Student: The target is a Pseudomonadota SH3 domain-containing protein, or possibly one domain of it: MRASPHLLMMLVCILGITAPADARSTGAMLDACARVGKSFFREGQARTEMKYNGQRVDGTHAINGDIFLETRKESFACSFDRGGGRMVEFFAEGRLQNAYLPGGGADASGGDMVRVPDVGAGDVLNVRSGPGTNYRILGALGNGDSVYRLRCKGQGRSRWCEIEMRSDMRERGWVNARYLREGAAVQQPSPPPAGQGGTSTERVRFKPGTSGAELSGSLMPGESRRYLLRASNGQDLRARLDAGGPDLYYQIFNPDGSFLLEQVGAAQAYRGQLWQSGDHVVEVINRGNRPRSYQIRLRVR

The starting design is a 77-residue minibinder: MNISISFGNYDIKEQLKEIQNSKDQVKLVFQAKDSDKEVIISFKKNAEKPQVKPFTIDGKKYRAKSEPSGRITITEL

Here is the predicted structure of the unmutated complex.
Amino acid sequence: MRASPHLLMMLVCILGITAPADARSTGAMLDACARVGKSFFREGQARTEMKYNGQRVDGTHAINGDIFLETRKESFACSFDRGGGRMVEFFAEGRLQNAYLPGGGADASGGDMVRVPDVGAGDVLNVRSGPGTNYRILGALGNGDSVYRLRCKGQGRSRWCEIEMRSDMRERGWVNARYLREGAAVQQPSPPPAGQGGTSTERVRFKPGTSGAELSGSLMPGESRRYLLRASNGQDLRARLDAGGPDLYYQIFNPDGSFLLEQVGAAQAYRGQLWQSGDHVVEVINRGNRPRSYQIRLRVR
Amino acid sequence: MNISISFGNYDIKEQLKEIQNSKDQVKLVFQAKDSDKEVIISFKKNAEKPQVKPFTIDGKKYRAKSEPSGRITITEL
């Protein structure tokens, strides 16, 4: 018997505690599982067939689904907590896909959106290749950055979480969980969006008798700097970006505005032939949330 | 030709040191972590079908796949 019938009887809620809520939760679980399946397979209009398989001994609810794609059928499964209100497992493509659980980031990656709290001005939160300070640093996050939290390992001060960055590259890495804050999707003042920050343009002029230049710059978050390089079809372009941090990127455009090289990081030097005559554009972009300085070496021969 | 590169994990991203875009091919130059050894993966330009090339560096196996569009994906095997 449920507790305290006098509260439930007074509100006529005694009927709502046991049977009606459980019956509605079954249908809600089927619908939620179908939505996650459609999102995972990127087919929001696909037909699904869902089956409720009952409640396990541990109280969790088992749900299976099939999604019908243009030329194939794919299977998936969900588990919900005892009350049926929270999906606790999502299984697809032969493995657990808990990054796609709803409740904090399901709109893009299926993970919870969390933020990096105040790590101090000028300080960064290192993003590592694994769950520990003994793993390589892959990148960095600044104050107020939002990421998707995918999964966590360990406890206490040794708890680390795999996160997915909100950058176009959607890179993944590990951070110590002590630096993450939970909450509803927190709208914070964002750094300027990529491409909405100021863009400055500089024409590169080589000294007489030379074919290269080394240039310095500083970019606030979201800013970019365009370097115009006059060059002819058949010449060779070399570019090397030496960045003060991991969140600087560059790209190269042909004179007609088409890409020669889509955005890459500073670790990748570029060398290539040019196929158009005119002003080529090498654009350095700060996609991070911190000011960054850099040097760039450009050569046209 | 437009070149776009995607990585399946962060370790190999830092080992790609140079992208060479010549008339007939695109070369990717990977540097081993603890030696002067380089691994060079080359793709023909203007191919009609995807090109797939496995390689090994630092004892790890990878696959480089080049699509006709110029998109290249590096994944660990």

How does it sit?

Tutor: The structures and binding effects here are believable, but they are computed, not measured. Residues numbered above 77 are always the target's. The binder's second strand pairs with a target strand, with backbone hydrogen bonds from K17 to A269, I19 to A269 and R271, and N21 to R271 and Q273. The backbones of binder K13 and L16 bond to Q268. Near the binder's N-terminus, I3 pairs with the backbone of L260 and E262, while N2 and S4 hydrogen-bond to E262.

Student: What does L to F at position 16 do? This binder loop residue packs against Q268, besides its backbone bond.

Tutor: Predicted binding is far weaker, so the start remains the working design. The variant has no reliable pose, so I can only suggest that a rigid ring fits poorly where the loop meets Q268.

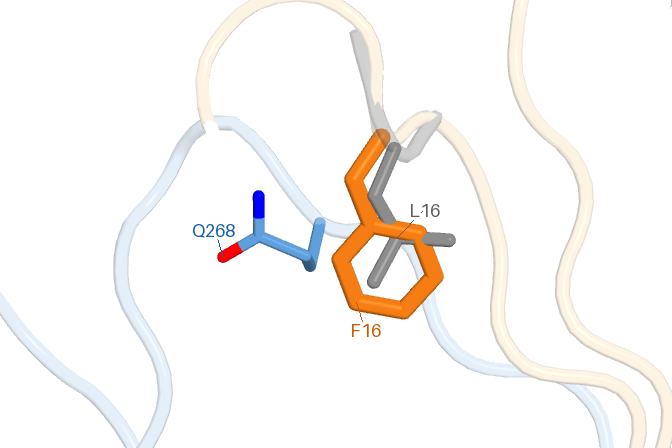
L to F at position 16 beside target Q268, with the old side chain gray, the new one orange and target residues blue. Only one of the repeated predictions is pictured each time, with dashes for its possible hydrogen bonds; some don't hold up in repeat predictions, and the text doesn't count them.

Student: And S to M at position 66, a strand residue with no consistent target contact?

Tutor: That is predicted to strengthen binding, and it becomes the working design. Methionine makes no consistent contact either. The pose shifts and binder S4 loses its bond to E262, so the contacts don't explain the gain.

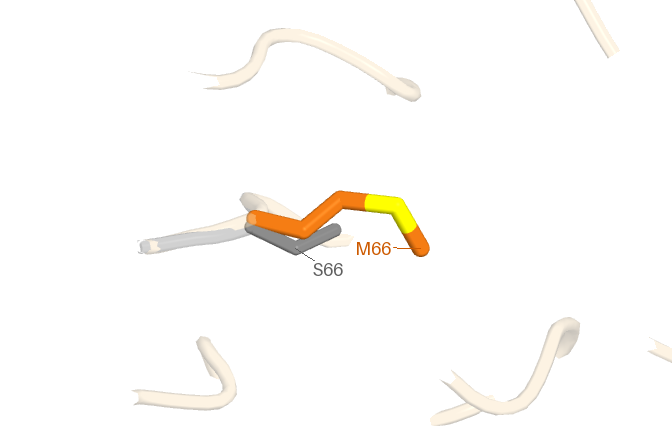
S to M at position 66, with no target residue near enough to draw.

Student: What about N to R at position 2? The loop asparagine now lies against F259 and E262 and hydrogen-bonds to the latter.

Tutor: This variant is expected to be a stronger binder, and the mutation is kept. In an adjusted pose, arginine retains the packing and forms salt bridges with E171 and E262. A long, positive side chain probably suits this acidic patch better than a short, neutral one.

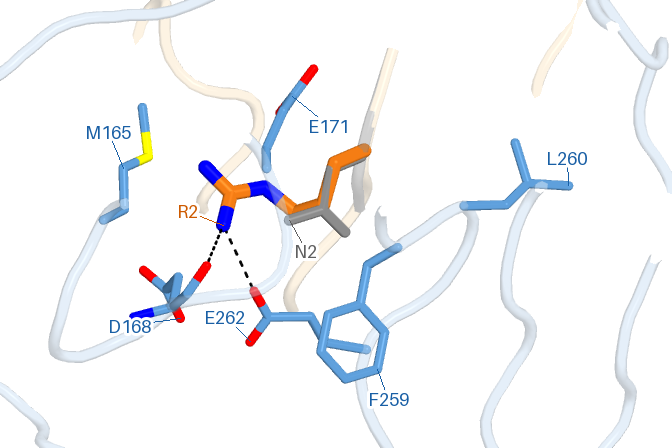
N to R at position 2, with target residues including E171, F259 and E262.

Student: In the binder's first helix, E14 only grazes A267. What comes of E to Y at position 14?

Tutor: Predicted binding is about the same, so glutamate stays. The pose moves and tyrosine rests on A267, but so small a partner may offer a ring little to gain.

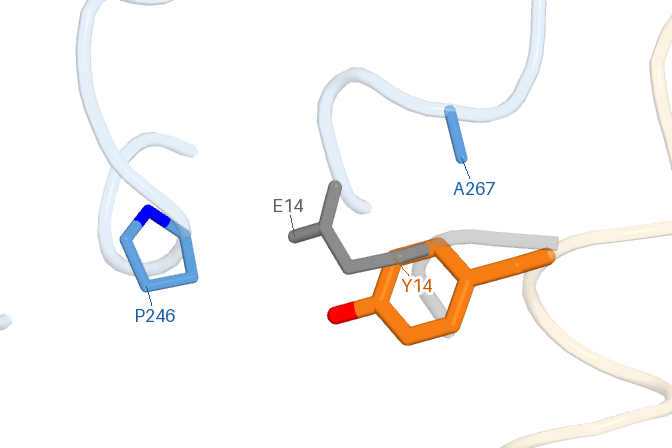
E to Y at position 14, with target P246 and A267.

Student: How about S to R at position 22, a loop residue that brushes W275?

Tutor: It is level with the working design by the score and isn't adopted. With a change of pose, the arginine lies near R271. Like charges repel, though an exposed, flexible side chain may escape much of the cost.

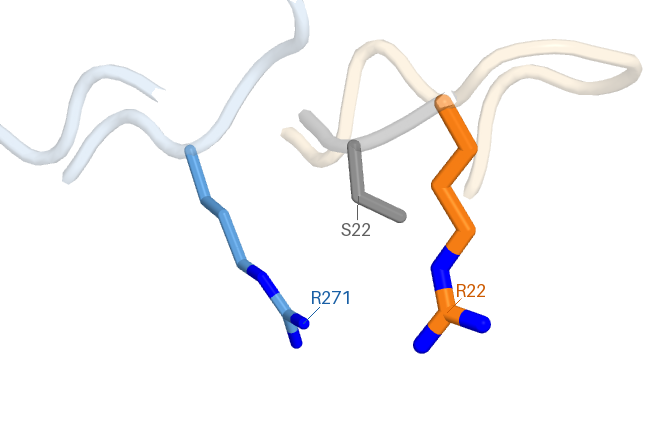
S to R at position 22, with target R271.

Student: The binder's first residue lightly touches L260 and W275. What happens with M to F at position 1?

Tutor: Binding is predicted to be essentially unchanged, and methionine remains. The pose shifts, but phenylalanine touches the same residues just as lightly, so the ring apparently finds no pocket.

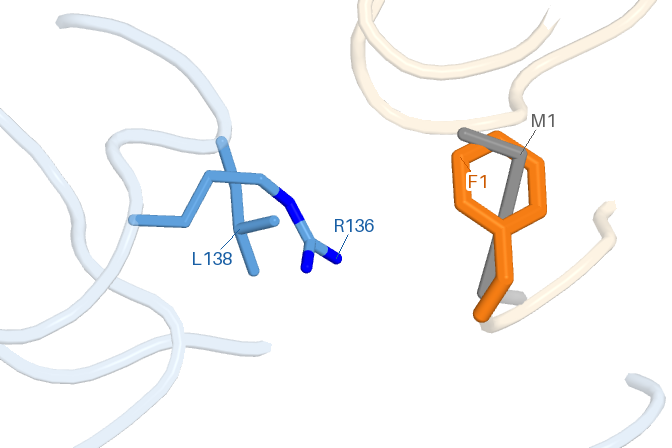
M to F at position 1, with target R136 and L138.

Student: And K to Q at position 45, in a loop that skims W275?

Tutor: That variant is superior by the score, so Q45 joins M66 and R2 in the working design. The pose shifts, yet glutamine still only skims W275. Removing a positive charge might help, but no new contact accounts for the result.

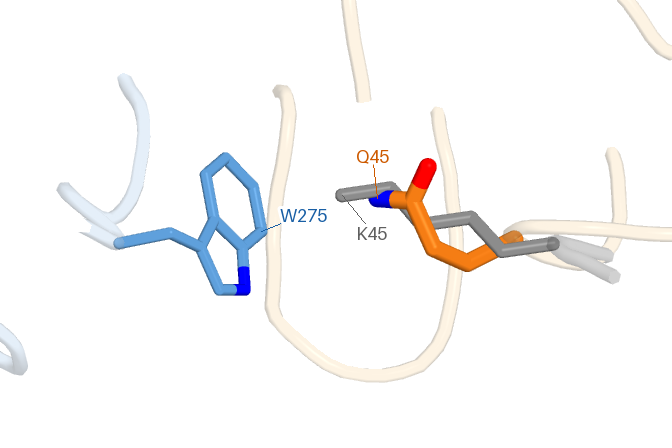
K to Q at position 45, with target W275.

Student: What about N to P at position 21? This strand asparagine hydrogen-bonds to Y270, packs against Y270 and W275, and pairs with R271 and Q273.

Tutor: It is expected to be a much weaker binder and is discarded. Proline sits against Y270 and G272 and keeps the Q273 bond, but loses the bonds to Y270 and R271 and the W275 contact. As the pose moves, binder I19 comes off Y270, while E18 gains packing on R271 and a salt bridge with R240. Proline has no backbone NH to donate, which likely disrupts the strand pairing.

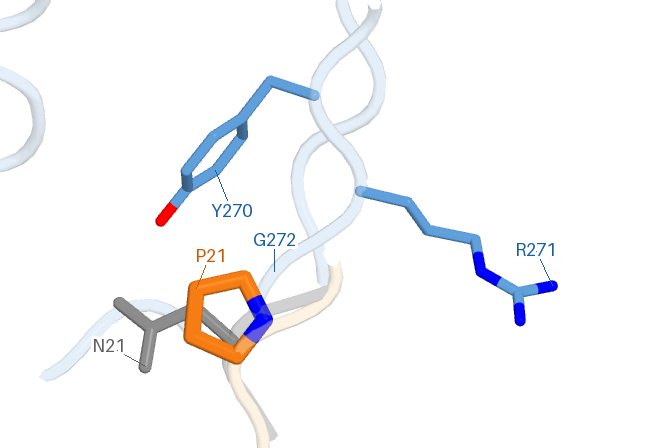
N to P at position 21, with target Y270, R271 and G272.

Student: Binder Y10, in the first helix, leans on E171. What does Y to F at position 10 do?

Tutor: Predicted binding hardly changes, so tyrosine is retained. In the altered pose, phenylalanine leans on G139 instead, suggesting that neither the hydroxyl nor that particular contact is essential.

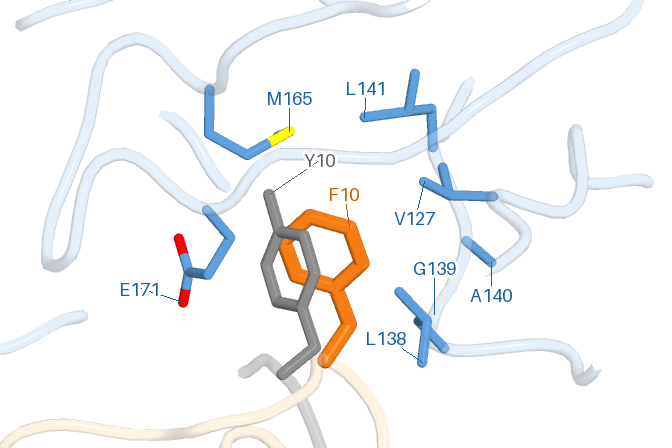
Y to F at position 10, with target residues including G139 and E171.

Student: And S to E at position 69, a loop residue without a lasting target contact?

Tutor: The score is much the same, and serine stays. The pose shifts, but glutamate finds no lasting partner either, which probably makes its charge unimportant.

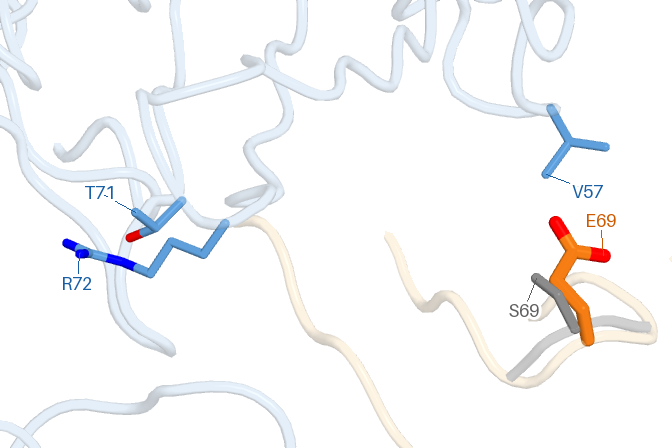
S to E at position 69, with target V57, T71 and R72.

Student: What of I to M at position 19? This strand isoleucine packs against Q268 and Y270 and pairs with A269 and R271.

Tutor: The mutation is predicted to weaken binding greatly and is dropped. Methionine keeps those contacts and also reaches L261 and V264. However, the pose changes, with binder I3 meeting Y270 and L16 losing its backbone bond to Q268. Branched isoleucine favors strands and may hold this segment in place better than flexible methionine. More contact need not mean a better fit.

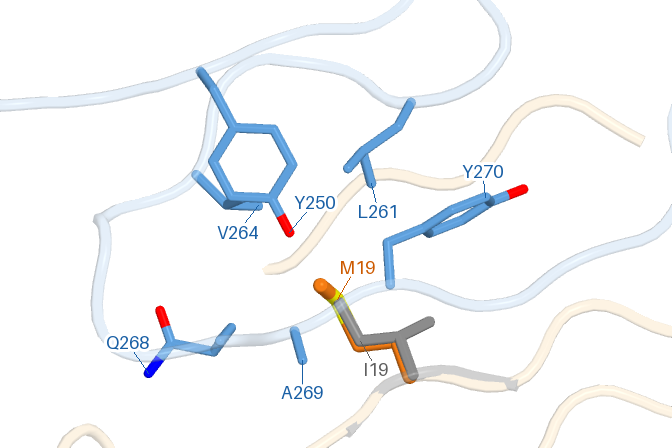
I to M at position 19, with target residues including L261, V264, Q268 and Y270.

Student: How about M to S at position 1, where methionine just brushes L260 and W275?

Tutor: It is expected to bind about as well, and isn't carried forward. Serine settles against W275 in a shifted pose, while binder R2 stops packing on F259 and E262. With phenylalanine also neutral, this terminal position seems tolerant.

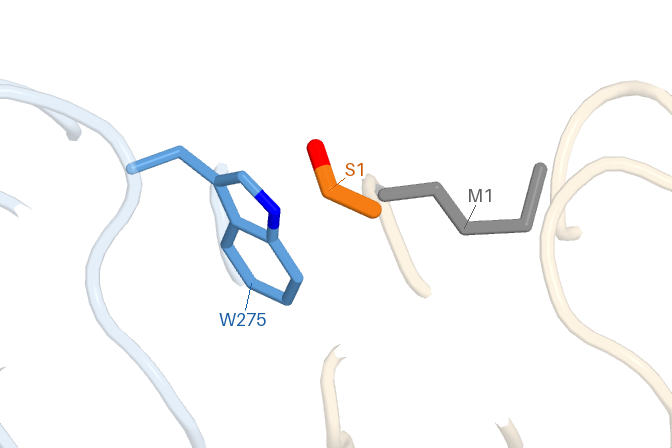
M to S at position 1, with target W275.

Student: And E to L at position 14, replacing the glutamate that grazes A267?

Tutor: This variant is inferior by the score, so glutamate stays. Leucine has no stable target contact. The pose shifts and binder I5 meets V264, but Q268 loses its bonds to K13 and L16 and its packing with I19. That loosening may be the cost. Since tyrosine was tolerated, losing the negative charge is unlikely to be the whole reason.

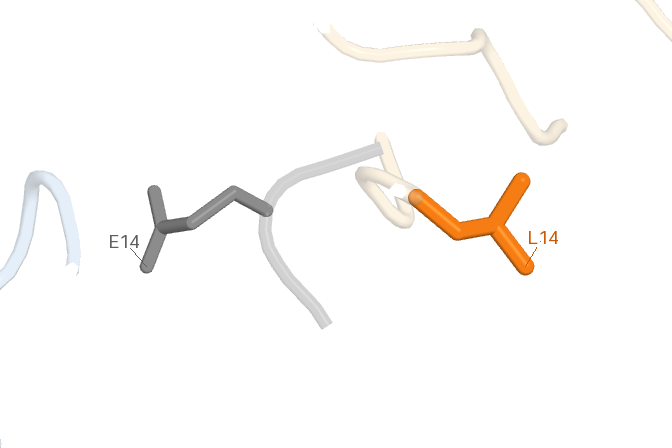
E to L at position 14, with no target residue near enough to draw.

Student: What does F to D at position 7 do? It is in the binder's first strand, in slight contact with Q268.

Tutor: Predicted binding is weaker, and phenylalanine is kept. The pose moves and aspartate has no consistent target contact. So faint a lost contact explains little, but the ring may support the binder's own structure, and aspartate is a poor strand former.

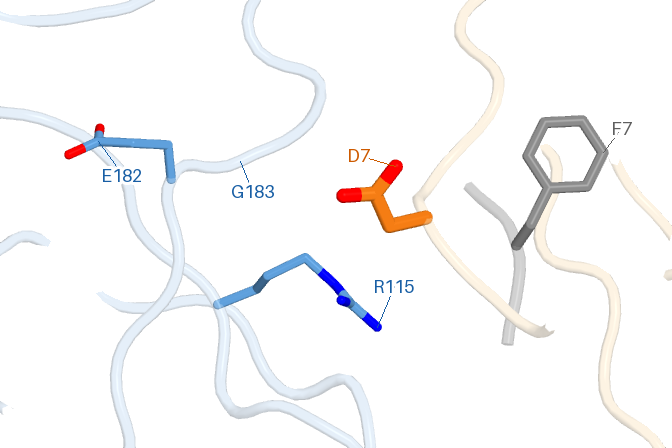
F to D at position 7, with target R115, E182 and G183.

Student: And K to R at position 23, a loop residue at the fringe of Q273 and W275?

Tutor: It makes little difference to predicted binding, so lysine remains. In a shifted pose, arginine packs against both, hydrogen-bonds to N233 and bonds through its backbone to Q273. Such exposed contacts may only just repay the cost of ordering a long side chain.

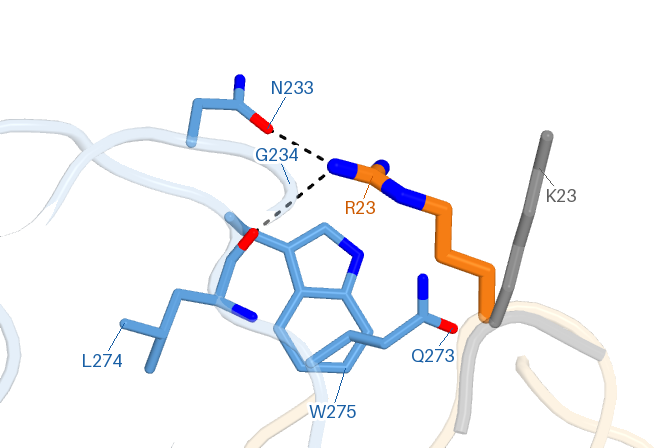
K to R at position 23, with target residues including N233, Q273 and W275.

Student: Which design is best overall?

Tutor: The one with R2, Q45 and M66. It is expected to be a far stronger binder than the start, and its interface is confidently predicted: MRISISFGNYDIKEQLKEIQNSKDQVKLVFQAKDSDKEVIISFKQNAEKPQVKPFTIDGKKYRAKMEPSGRITITEL

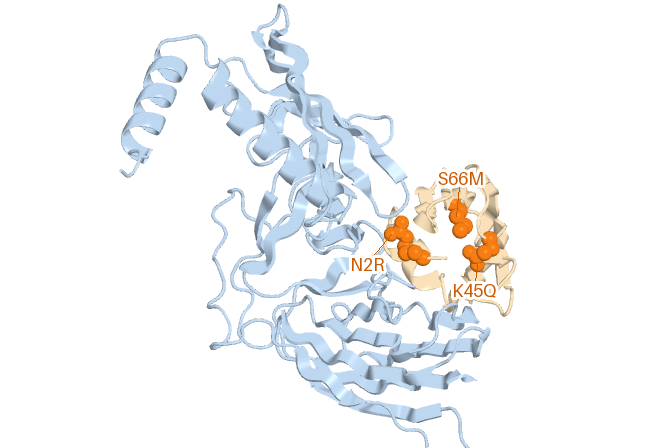
The final complex, with the target pale blue, the binder pale orange and side chains differing from the start as orange spheres.

Student: So what does this target want from a binder?

Tutor: The predictions favor a strand paired along A269 to Q273, with branched, hydrophobic I19 against Q268 and Y270, and polar N21 bonding to Y270 beside W275. They favor leucine at position 16 and intact backbone bonds from binder K13 and L16 to Q268. At the N-terminus, I3 pairs with the L260 to E262 loop, and S4 again bonds to E262 in the final model. Position 2 suits a long, positive side chain. Its salt bridge to E262 persists, whereas the one to E171 does not. Q45 and M66 are favored for unclear reasons, and positions 1, 10, 22, 23 and 69 tolerate the mutations tried.

The predictions argue against proline at 21, methionine at 19, phenylalanine at 16, leucine at 14 and aspartate at 7, and against adding contacts at the expense of the strand pairing or the hold on Q268.